The target is a chemoreceptor zinc-binding domain-containing protein: MSGLSTSAMDKRPFKGKGGSEGMSQWVLEWQHRNARALERVVRDMEAVAQESKRMPGSQWYLYLHSRKDTGQRFLMWRSYGARKHVHVSWDRMKAMLERMDASAREHYEEVNLMAQLLNAKEKAARTALNLANALLEGSEE

Our starting nanobody, numbered sequentially along its chain, is: QLQLVESGGGLVQAGGSMRLSCAASRNIVFGNVGWHRQAPGKQRELVAKILLFRTTSADSVKGRFTISRDNTKNTVYLQMNSLKVEDTAVYYCAALRVSNGRSYWGQGTQVTVSS

Every structure you'll hear about is modelled, and every effect on binding is predicted from those models rather than measured.

We begin with T56D, V98L and S99T on the nanobody. The way I see it, this set is a predicted gain for binding. Leu98 keeps valine's backbone hydrogen bond to the target's Glu110, and its longer side chain now reaches Met114 as well as Leu113. Thr99 preserves both of serine's hydrogen bonds to target Glu110 while also nestling against Glu109, Glu110 and Leu113. Position 56 has no lasting contact either way, so I suspect the closer fit of CDR3, although these edits aren't separated. This candidate becomes the incumbent, the design we build on and compare against.

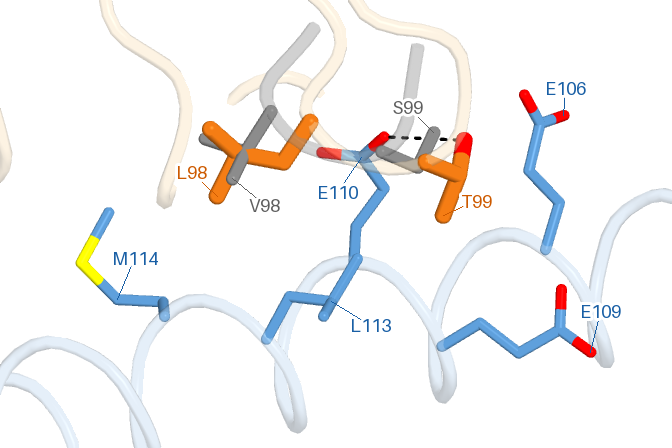
Here are V98L and S99T near target Glu110, Leu113 and Met114, with old side chains gray, new ones orange and target residues blue. Only one of the repeated predictions is pictured each time, with dashes for its possible hydrogen bonds; the text goes by what most predictions agree on, which may be fewer bonds.

Next come F30H and T99I. Relative to the incumbent, they are likely very detrimental to binding. Phe30 lies against the target's Val48, Glu51, His107 and Val111, whereas the more polar histidine holds only Glu51 and Val111. Isoleucine at 99 has no hydroxyl, so the side-chain hydrogen bond to target Glu110 disappears. Either loss could matter, and we keep neither edit.

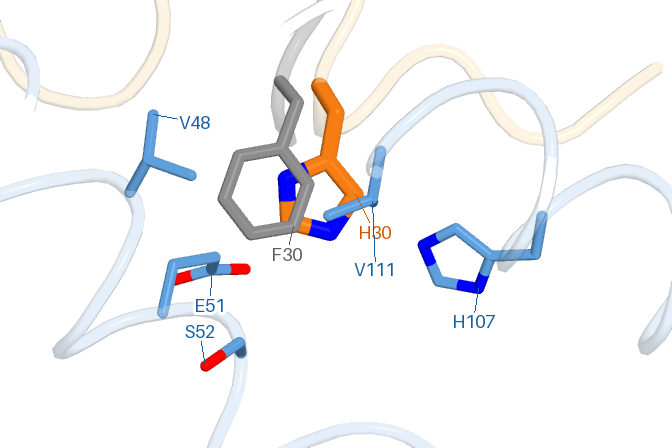
This is F30H among target Val48, Glu51, His107 and Val111.

Now take F30S, L52W and F53D. Against the incumbent, the predicted binding outcome is a large loss. The original side chains cover a largely nonpolar stretch of the target, including Ala47, Val48 and Val111. The candidate cannot be placed reliably, so I have no new contacts to describe. Plausibly, shrinking one hydrophobic residue, enlarging another and charging a third spoils the fit.

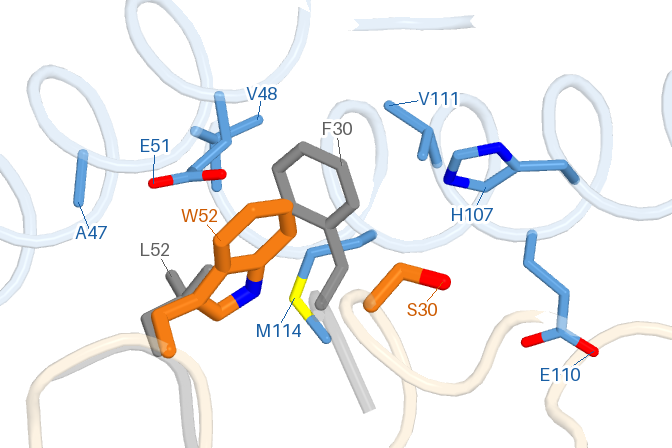
F30S and L52W appear with target Ala47, Val48, Glu51 and Val111.

For V29T, R54D and R97W, the binding outlook is likely negative. Thr29 settles against target Glu51, but two salt bridges go: Arg54 to target Asp44, and Arg97 to target Glu106. The nanobody's Arg102 picks up Glu106, yet Leu98 also slips off target Leu113 and Met114. Removing two positive charges and adding a negative one probably suits this acidic surface poorly. The incumbent stays.

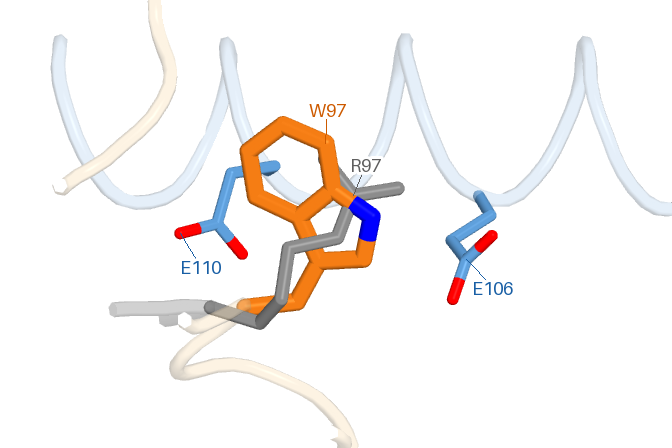
We see R97W beside target Glu106 and Glu110.

The candidate with V29A and F30I shows better predicted binding. Ala29 rests on target Glu51, which valine only grazes. Ile30 gives up the ring's contacts with target Val48 and His107, keeps Glu51 and Val111, and adds Glu110 and Met114. My reading is that a compact, branched side chain fits better beside Val111 and Met114, though alanine may share the credit. Both edits go forward.

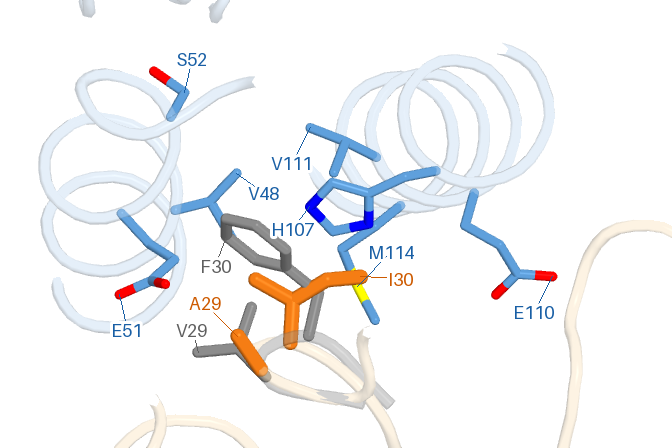
V29A and F30I are shown with target Glu51, Glu110, Val111 and Met114.

What about I30F with L98F? As I read the prediction, it is a large loss for binding. Phe30 recovers target Val48 and His107 but leaves Glu110, and Phe98 loses target Leu113. Next door, the nanobody's Thr99 loses both hydrogen bonds to Glu110. Two bulky rings may push CDR3 out of position, and neither is kept.

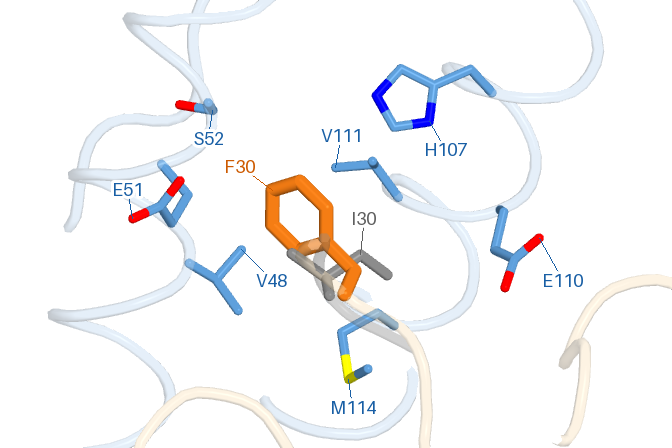
Here is I30F amid target Val48, His107, Glu110 and Val111.

The pair A29G and T99S is likely to weaken binding relative to the incumbent. Each edit removes just a methyl group. Gly29 lets go of target Glu51, while Ser99 keeps its hydrogen bonds to target Glu110 but no longer fits snugly along Glu109, Glu110 and Leu113. That suggests even small packing contacts are worth having.

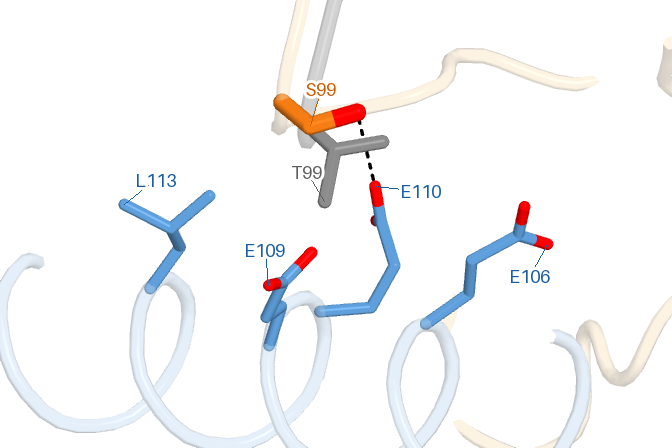
T99S is drawn against target Glu109, Glu110 and Leu113.

For I30V, R54S and S103T, the computed binding outcome against the incumbent is a wash. Val30 retains the target's Val111 and Met114, though not Glu51 or Glu110. Ser54 merely brushes target Asp44, where arginine makes a salt bridge, and nanobody position 103 stays off the interface. Perhaps that bridge is worth less than it looks, because Arg54 also sits near the target's positive Arg40. With nothing gained, the incumbent remains.

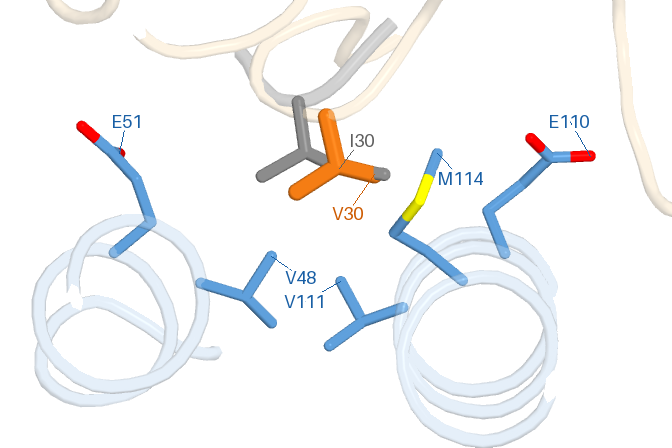
This view shows I30V with target Glu51, Val111 and Met114.

Now pair I30F with R54S. The outlook for binding is likely negative. Ser54 again gives up the salt bridge. Phe30 spreads over target Val48, Ser52 and His107 while leaving Glu110 and Met114, and the nanobody's Asn27 loses its hydrogen bond to His107. Since the previous candidate tolerates R54S, suspicion falls on the ring.

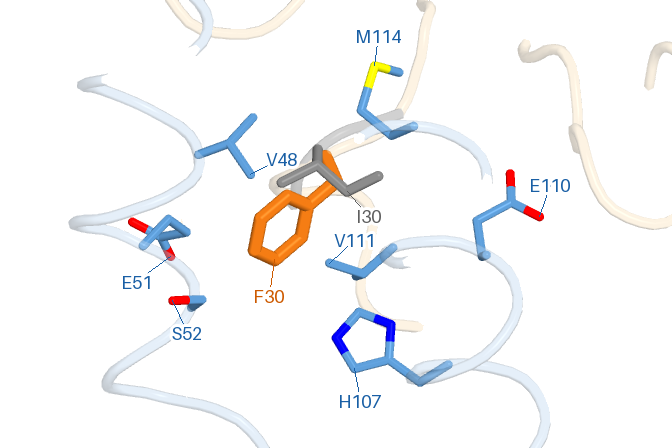
I30F appears beside target Val48, Ser52, His107 and Met114.

The F53T and N100S candidate shows better modelled binding. Phe53 leans on target Ala47, whereas threonine hardly reaches it, and position 100 has no persistent contact before or after. Elsewhere, Leu98 gains packing against target Glu110. These contacts don't really explain the improvement, but both edits join the incumbent.

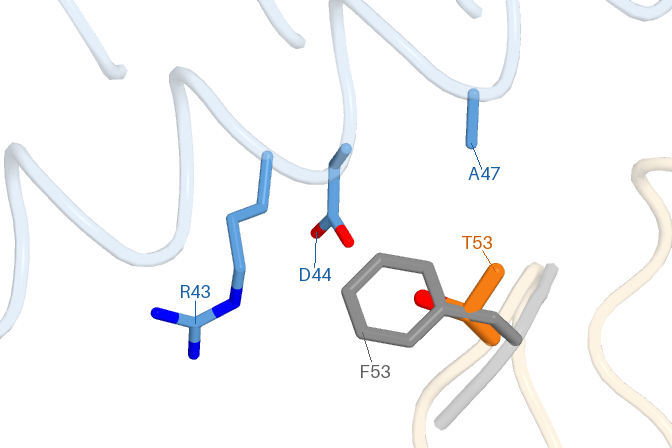
Here is F53T near target Arg43, Asp44 and Ala47.

Consider I30F, R54S and R97L together. I read these as a predicted loss for binding. Phe30 again trades target Glu110 and Met114 for Val48 and His107. Ser54 loses the bridge to target Asp44, and Leu97 still touches target Glu110 but cannot pair with Glu106. New hydrogen bonds from the nanobody's Thr53 to Asp44 apparently don't compensate.

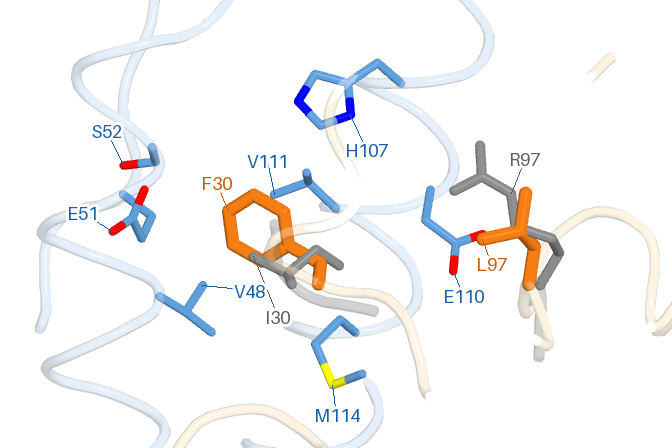
I30F and R97L are drawn with target Val48, Glu106, Glu110 and Val111.

Then we have A29H with R54D, which is likely far worse for binding than the incumbent. His29 forms a hydrogen bond to target Glu51, where alanine simply packs, and Asp54 finds a salt bridge with target Arg43. But Asp54 also puts a negative charge beside Asp44, arginine's former partner on the target. That repulsion, or histidine's bulk, may outweigh the new bonds.

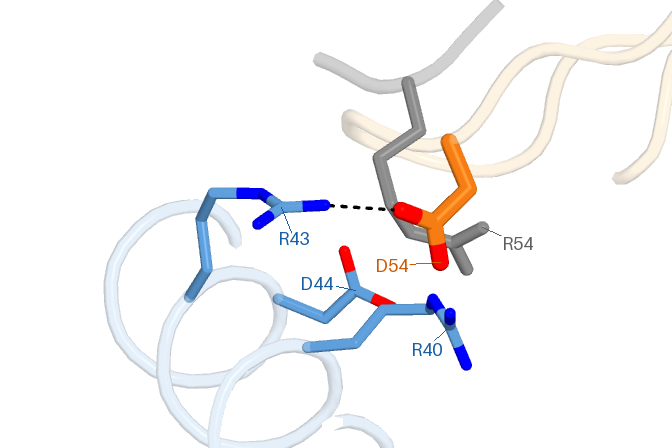
We see R54D among target Arg40, Arg43 and Asp44.

With T55I and T99S, the expected binding outcome against the incumbent is a loss. Neither residue at 55 holds onto the target. Ser99 again preserves the hydrogen bonds but sheds the packing on target Glu109 and Glu110. This strengthens the case for threonine's methyl group, although T99S is not tested alone.

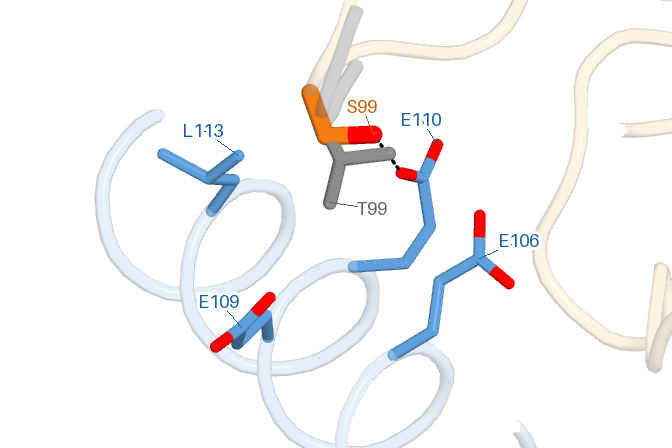
This is T99S alongside target Glu109 and Glu110.

For L96R and R97F, the binding forecast is likely negative. Leu96 only skims target Glu110, and arginine there finds no stable partner. Phe97 stays against Glu110 but forfeits the salt bridge to target Glu106, while Ile30 loses target Glu51 and Met114. A positive charge moved one position along seems no substitute for Arg97.

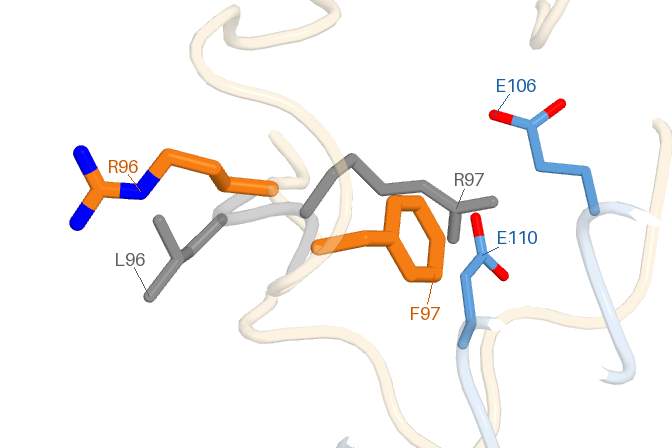
L96R and R97F are shown near target Glu106 and Glu110.

The L96I and L98D candidate shows much poorer predicted binding. No trustworthy bound arrangement emerges, so we can only reason from the incumbent. There, Leu98 lies against the target's Glu110, Leu113 and Met114. Aspartate would bring a negative charge to a hydrophobic patch beside a glutamate, which makes it a likelier culprit than the conservative edit at 96.

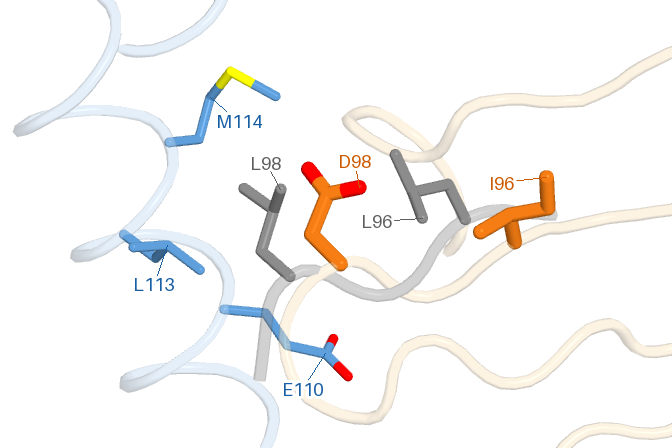
Here are L96I and L98D with target Glu110, Leu113 and Met114.

That leaves our best design, carrying V29A, F30I, F53T, T56D, V98L, S99T and N100S. Its interface is confidently modelled, and it is predicted to bind far better than the starting nanobody: QLQLVESGGGLVQAGGSMRLSCAASRNIAIGNVGWHRQAPGKQRELVAKILLTRTDSADSVKGRFTISRDNTKNTVYLQMNSLKVEDTAVYYCAALRLTSGRSYWGQGTQVTVSS

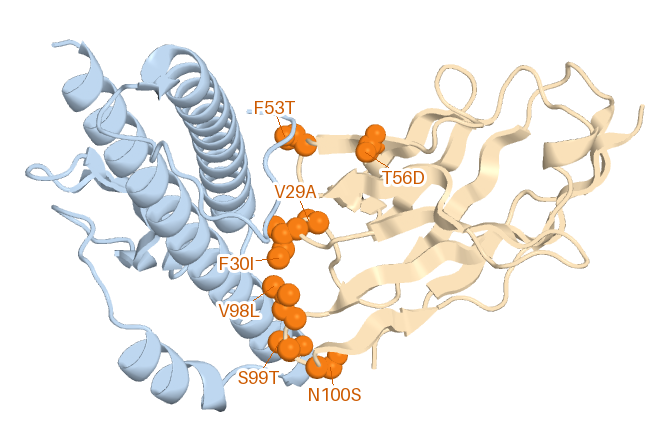
The whole final complex has the target in pale blue, the nanobody in pale orange and the side chains that differ from the start as orange spheres.

So what does this target want? Remembering that the edits all come in groups, the predictions favor moderately sized aliphatic side chains on its helical face: isoleucine, or perhaps valine, at 30 against target Val111 and Met114, and leucine at 98 against target Leu113 and Met114. They favor threonine at 99, which both packs and hydrogen-bonds at target Glu110, arginine at 97 for target Glu106, and a small alanine at 29 beside target Glu51. The nanobody's Asn27, Leu52 and Arg54 round out the interface at His107, Val48 and Asp44 respectively, though serine can be tolerated at 54. And they argue against rings at 30 or 98, acids at 54 or 98, and trimming the methyl groups at 29 and 99.